Q: The target is a GFA family protein from Rubrobacteraceae: MPKDGGDSAEGGCRCGAVAFRASAEPTAVVYCHCSDCRRSNGAPVSLWAGYRSEEVQLTRAEPTVYESSPGVRRSFCGTCGSPIYFEDERLPGETYLPAGVFDDPESFEPEAHDWVSRRLRWFDVLDGLPRHEKSSILR

The starting binder is a nanobody: QVQLQESGGGLVQPGGSLRLSCAASGFPISIARTRWYRQAPGEEREFVAFILPRSGYTNYADSVKGRFTISRDNGKNTLYLQMNSLKPEDTAVYFCVAMRIYEPRSWGQGTQVTVSS

Structure prediction before any mutation:
């Protein structure tokens, strides 16, 4: 294990009941414009930090889990509603956390846009990143 | 295919400066998250600094903050670590690391930095 903890990131829900530590760099940081992510997070787009599940540890209370479709589990704080992660059985061993619930979200930057086919017309991020009509995470 | 090669290490007196280089091949550094680590004799590797490829956001270990500066030159496909006000405790082998979206980390071979009178 490295002696300096700069190789890890921490975060949690708004009220503090749910907290986590991610022990390594994300495998990907991706915008998702799909309608399911939009409804789940209540925002025009979501930014996901993807990790191997073994690199994410919940350090306080367990979040509430909702199966939004077969094989897709989305978690949130049952006290304050903050979204915490999603997992998809088509992506075994991977956990995706919203960048916005990390303590230092500036330590992430997006690398691509997924589901631009579902992007709201009035919301466009002109960053020059790769754009995918559908998912890049289902590799 | 992906290779990282560090250079610029050496022997320096306390208070001196060195600039480490990490030349990348097989991928453009402009799309990679890049970091420096170091390992002193008998110690585990420790984080030194990182820089994000688009925003230029940087972060440093507390032990080097204010003395070290990470930077990159996309045209030369090279990552740098400027080390100023060097102390004996900075003595270590320094490694650069790169990670692209969905790929495992790539490590360099390391370059020795020795700070002594």
């Amino acid at each position: 294990m490295p002696k300096d903890g700069g190789d890890s990131a921490e975060g949690g829900c708004r009220c503090g009941a749910v907290a986590f530590r991610a022990s390594a760099e994300p495998t990907a940081v991706v915008y998702c414009h799909c309608s399911d992510c939009r409804r789940s997070n209540g925002a025009p787009v979501s930014l996901w930090a993807g990790y191997r599940s073994e690199e994410v540890q919940l350090t306080r209370a367990e979040p509430t889990v909702y199966e939004s479709s077969p094989g897709v589990r989305r978690s949130f704080c049952g006290t304050c509603g903050s979204p915490i992660y999603f997992e998809d059985e088509r992506l075994p061993g991977e956990t995706y956390l919203p960048a916005g619930v990390f303590d230092d979200p500036e330590s992430f930057e997006p690398e691509a846009h997924d589901w631009v086919s579902r992007r709201l017309r009035w919301f466009d991020v002109l960053d020059g990143l790769p754009r995918h009509e559908k998912s890049s995470i289902l590799r | 295919q992906v290779q990282l090669q560090e250079s610029g290490g050496g022997l320096v007196q306390p208070g001196g400066s060195l600039r480490l280089s990490c030349a990348a091949s097989g991928f453009p550094i402009s799309i990679a998250r890049t970091r420096w680590y170091r390992q002193a004799p008998g110690e585990e590797r420790e984080f030194v600094a990182f820089i994000l490829p688009r925003s230029g956001y940087t972060n440093y270990a507390d032990s080097v903050k204010g003395r070290f500066t990470i930077s990159r030159d996309n045209g030369k496909n090279t990552l740098y670590l400027q080390m100023n006000s060097l102390k004996p405790e900075d003595t270590a082998v320094y490694f650069c690391v790169a990670m692209r979206i969905y790929e495992p980390r790539s490590w360099g071979q390391g370059t020795q930095v020795t700070v002594s009178s």

Where does it sit?

A: On an acidic surface, including target D7, E25, D104, E109 and E111. The nanobody's CDR1 faces D7, E25 and E111, CDR2 lies along target D104 to E109, and CDR3 reaches target T27, A28 and S136 to R139. Numbering is sequential along each chain, with no antibody scheme. The structures are models, so every binding effect described is a prediction.

Q: Trial 1 makes L52D and R105D in the nanobody. What happens?

A: It ranks far worse, and the start remains the working design. L52 packed against target S107, F108 and E109, while R105 grazed target E25. The variant has no reliable pose, but carboxylates near these glutamates are plausibly repelled.

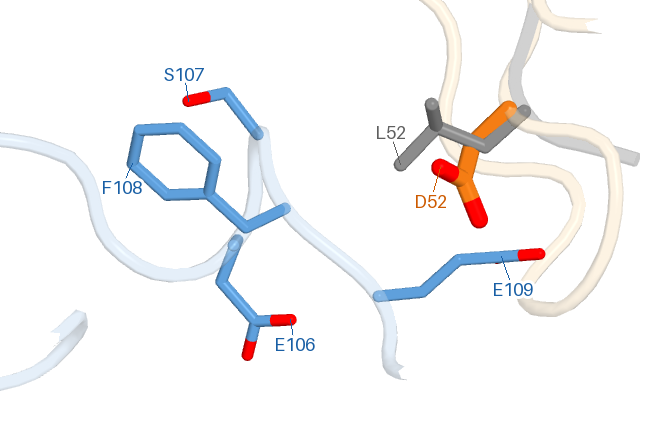
L52D, laid onto the earlier pose near target E106 to E109, with the old side chain gray, the new one orange and target residues blue. Dashes in these pictures mark polar contacts in a single prediction; the text counts only contacts that most of the models share.

Q: What about F50I in trial 2?

A: It ranks better and becomes the working design. F50 only brushed target S107, and I50 holds no consistent contact. Binder E44 also loses its packing on target M1, and L52 on target F108. These contacts do not explain the gain.

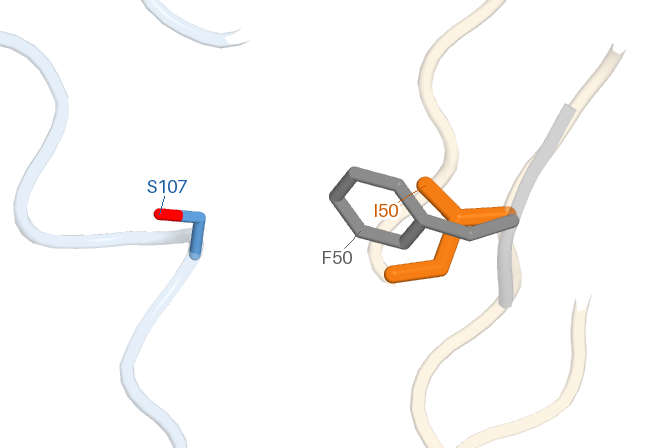
F50I beside target S107.

Q: Trial 3 pairs L52R with S55G. How does it fare?

A: It comes out far behind in the prediction. R52 adds a salt bridge to target E109 and hydrogen bonds to the backbone of target E106 and S107. But S55 held E109 through both backbone and side chain, and glycine keeps neither bond. Binder R54 also lets go of E109, and Y57 loses its bond to target D104. A more flexible loop may cost more than the new salt bridge supplies.

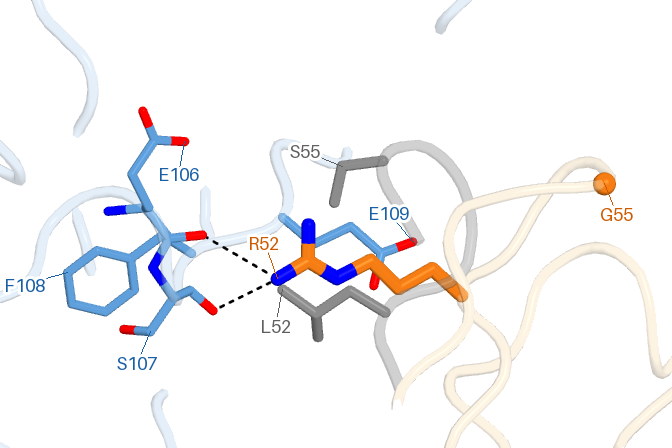
L52R and S55G near target E106 to E109.

Q: And trial 4, with P53Y and R105Y?

A: The pair is predicted to bind far worse. In the working design, P53 rests on target E109, and R105 now forms salt bridges with target D7 and E25. No dependable pose emerges for the variant. Lost charge or added ring bulk could be responsible.

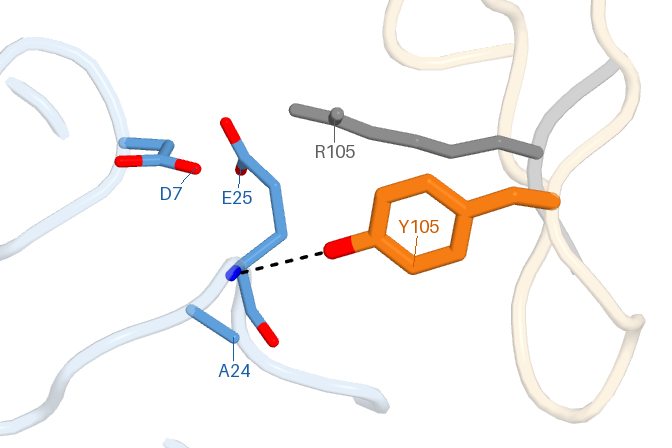
R105Y near target D7, A24 and E25.

Q: Trial 5 brings R54I and Y57N. What is the result?

A: It is far inferior by the score. R54 bonded to target E109 through its backbone and packed on E109 and L129. Y57 hydrogen-bonded to target D104 and lay against D104, E106 and S107. The model cannot place the variant with confidence, though shorter side chains may cover this stretch poorly.

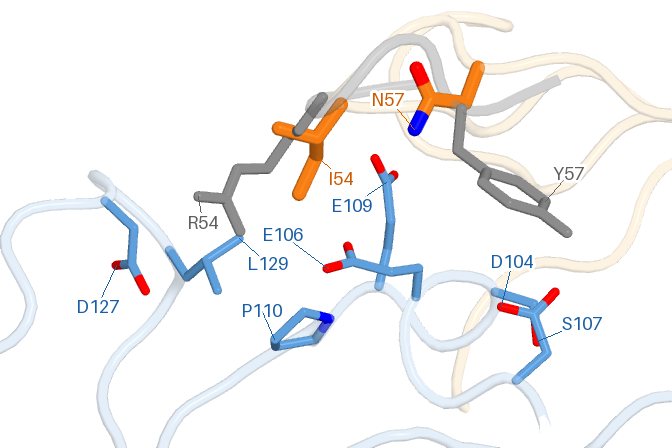
R54I and Y57N near target D104, E106, S107, E109 and L129.

Q: How do R54M and M99R do in trial 6?

A: They come out ahead in the prediction, and both enter the working design. M54 keeps the backbone bond to target E109 and the packing on E109 and L129, suggesting that a long, flexible side chain serves here without a charge. R99 packs on target E25 as methionine did and adds a salt bridge to it. That is a plausible source of the gain, although the substitutions are not separated.

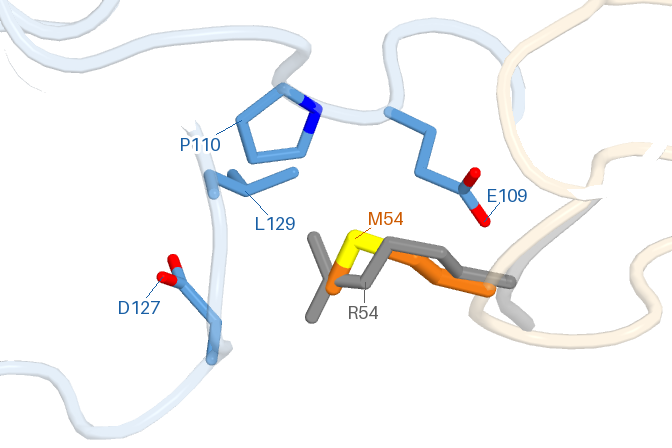
R54M near target E109, P110, D127 and L129.

Q: Trial 7 combines R35K, L52I, Y102L and R105P. Where does it land?

A: It ranks far worse, with no trustworthy pose. R35 and R105 both formed salt bridges with target D7 and E25, and L52 packed on target S107 and E109. Y102 made a backbone hydrogen bond with target T27, bonded to S136, and packed on A28, S136, I137 and R139. With so much changed, no single substitution can be blamed.

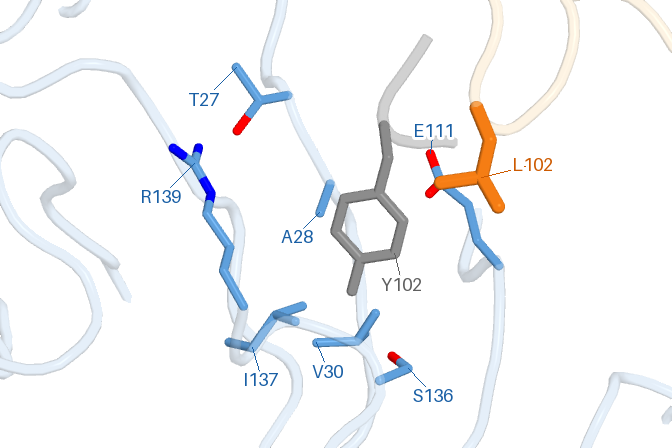
Y102L near target T27, A28, S136, I137 and R139.

Q: What do Y57D and Y102W give in trial 8?

A: The variant is predicted to bind worse. W102 keeps the backbone bond to target T27 and most of the packing, and reaches target Y96, but loses the bond to S136. D57 gives up target D104, E106 and S107 and merely grazes M1, perhaps repelled by the acidic patch. Other contacts shift too: binder R35 and I50 gain target G5, while R33 loses its bond to target P26.

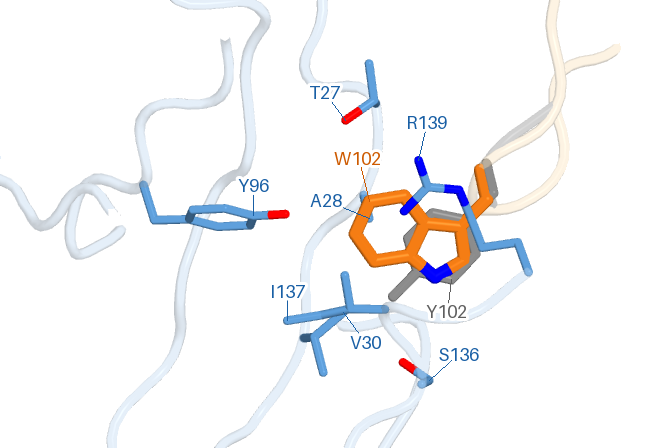
Y102W near target T27, A28, Y96, S136, I137 and R139.

Q: Trial 9 is R33N with L52Y. What follows?

A: It falls far behind in the prediction. R33 formed salt bridges with target E25 and E111, bonded to the backbone of P26 and packed against it. N33 manages only a hydrogen bond to E25. Y52 keeps leucine's packing and adds a bond to the backbone of target S107, while binder Y57 loses target D104. Binder R99 picks up target P26, T27 and E111, apparently without making up the loss.

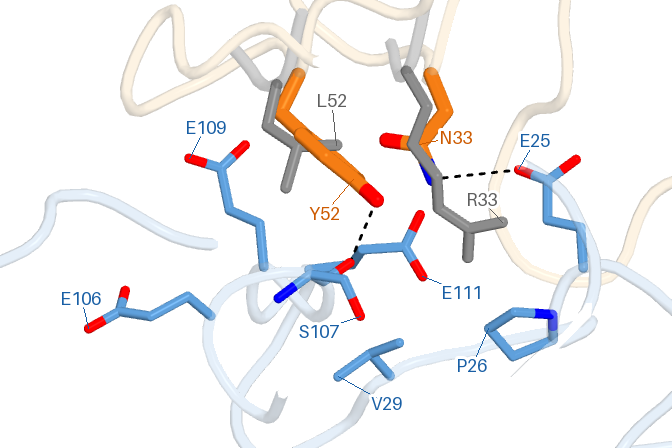
R33N and L52Y near target E25, P26, S107, E109 and E111.

Q: What does R99Y alone do in trial 10?

A: It ranks far worse. Tyrosine still packs on target E25 but cannot form the salt bridge. Binder Y102 also loses its backbone bond to target T27 and its packing on A28, and R33 stops packing on target P26. Since uncharged methionine allowed those contacts, the ring's bulk probably disturbs the loop.

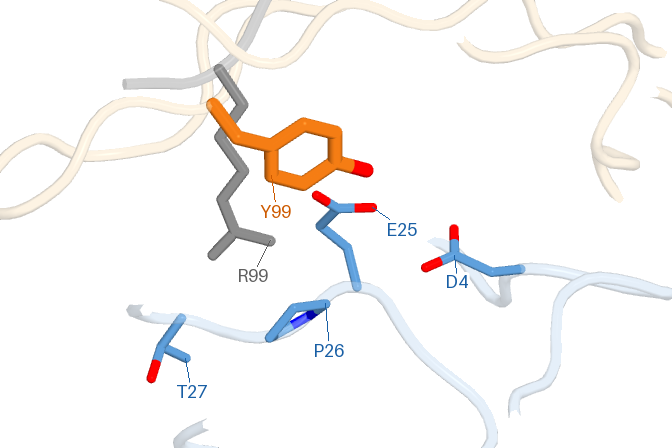
R99Y near target D4, E25, P26 and T27.

Q: Trial 11 makes I29L, P53R, S55T and Y57R. How does that compare?

A: It is superior by the score, and all of them join the working design. Where P53 only packed on target E109, R53 bonds to it through a backbone NH, which proline lacks, and also bonds to the backbone of target P110. T55 preserves serine's bonds to E109. R57 trades tyrosine's hydrogen bond and packing for a salt bridge with target D104. Position 29 makes no lasting contact either way. Some packing by binder R35, F47 and L52 is lost, so the new polar contacts may outweigh it, but credit belongs to the set.

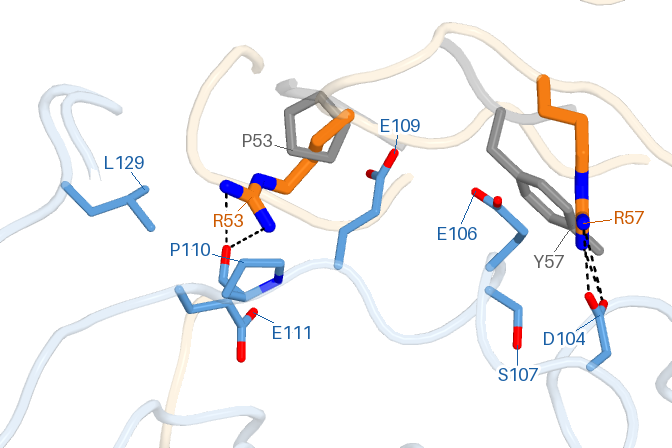
Y57R and P53R near target D104, E109 and P110.

Q: And R105E in trial 12?

A: It ranks worse. Arginine's salt bridges to target D7 and E25 give way to a negative charge close to E25. Binder R99 loses its hold on E25 too, although R35 regains packing there. Repulsion is the likely cause.

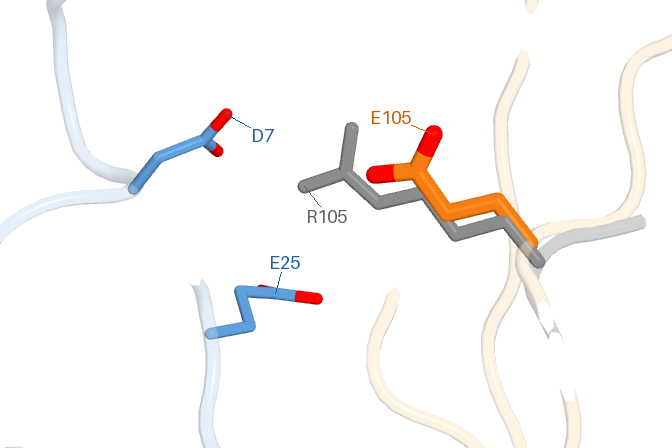
R105E beside target D7 and E25.

Q: Trial 13 introduces R33T and N59T. What comes of it?

A: Predicted binding is far worse, and the pose is uncertain. N59 had no stable contact, whereas R33 linked target E25, P26 and E111. That makes R33T the likelier cause, though it is not isolated.

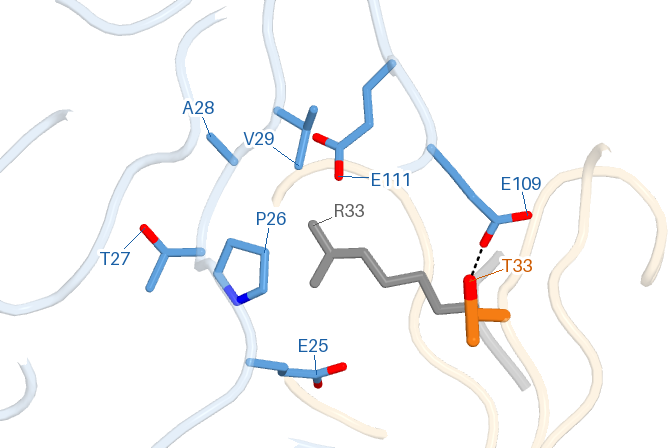
R33T near target E25, P26 and E111.

Q: What about R33Y, M54L, I101L and Y102I in trial 14?

A: Together they are far inferior by the score, leaving no convincing pose. Besides R33's salt bridges, they put at risk M54's contacts with target E109 and P110, I101's packing on target A28 and E111, and Y102's fit against target S136, I137 and R139. Their separate effects are unknown.

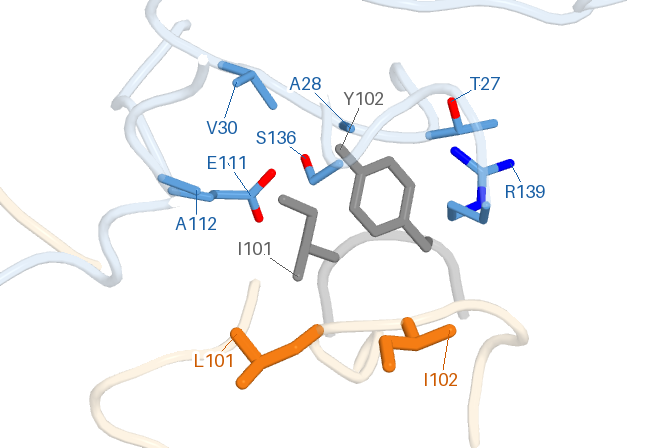
Y102I and I101L, laid onto the earlier pose near target T27, A28, E111, S136 and R139.

Q: Trial 15 is R33V by itself. How does it do?

A: It comes out far behind in the prediction. Valine barely reaches target E25, and the salt bridges and P26 contacts disappear, while binder L52 regains target S107. This isolates position 33 and suggests that it needs arginine's reach and charge, consistent with the asparagine, threonine and tyrosine variants.

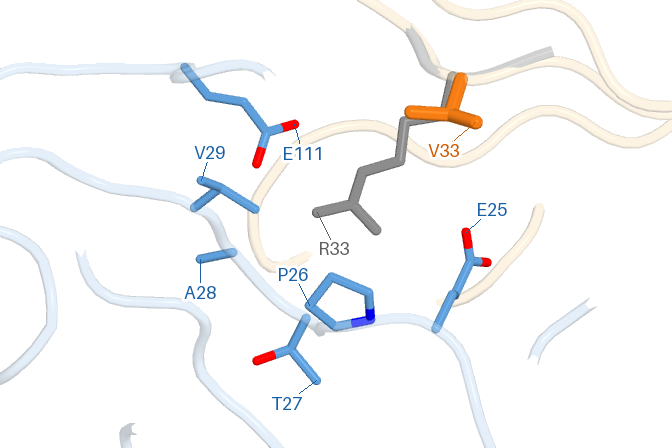
R33V near target E25, P26 and E111.

Q: Which design is best overall?

A: The one from trial 11, carrying I29L, F50I, P53R, R54M, S55T, Y57R and M99R. It ranks far better than the start, with a confidently predicted interface.

Its sequence is: QVQLQESGGGLVQPGGSLRLSCAASGFPLSIARTRWYRQAPGEEREFVAIILRMTGRTNYADSVKGRFTISRDNGKNTLYLQMNSLKPEDTAVYFCVARRIYEPRSWGQGTQVTVSS

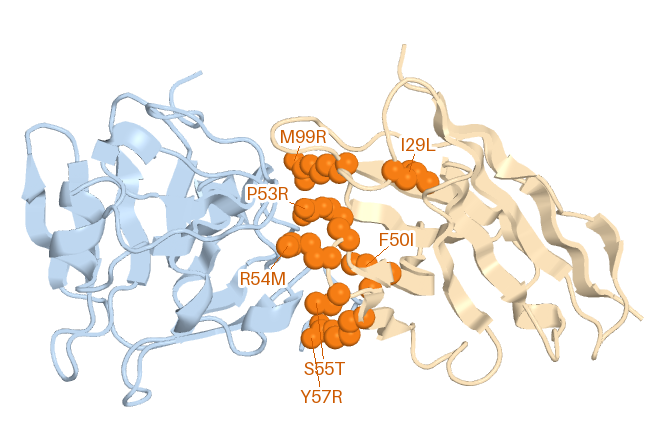
The final complex, with the target pale blue, the binder pale orange and side chains that differ from the start as orange spheres.

Q: What does this target want from a binder?

A: The predictions favor long, positive side chains facing its acids: binder R33 between target E25 and E111, R99 at E25, and R35 and R105 at D7 and E25. Single substitutions support positions 33, 99 and 105 most directly.

In CDR2, they favor backbone hydrogen bonds from positions 53 to 55 to target E109, with a small hydroxyl side chain at 55, a long flexible one at 54, leucine at 52, and arginine at 57 for target D104. In CDR3, I101 and Y102 supply packing around target A28, with the tyrosine reaching S136 to R139. These preferences rest on contacts and combined substitutions, so they are less certain.

The predictions argue against short side chains at 33, a bulky ring at 99 and negative charge at 105, and more tentatively against acids at 52 or 57 and glycine at 55.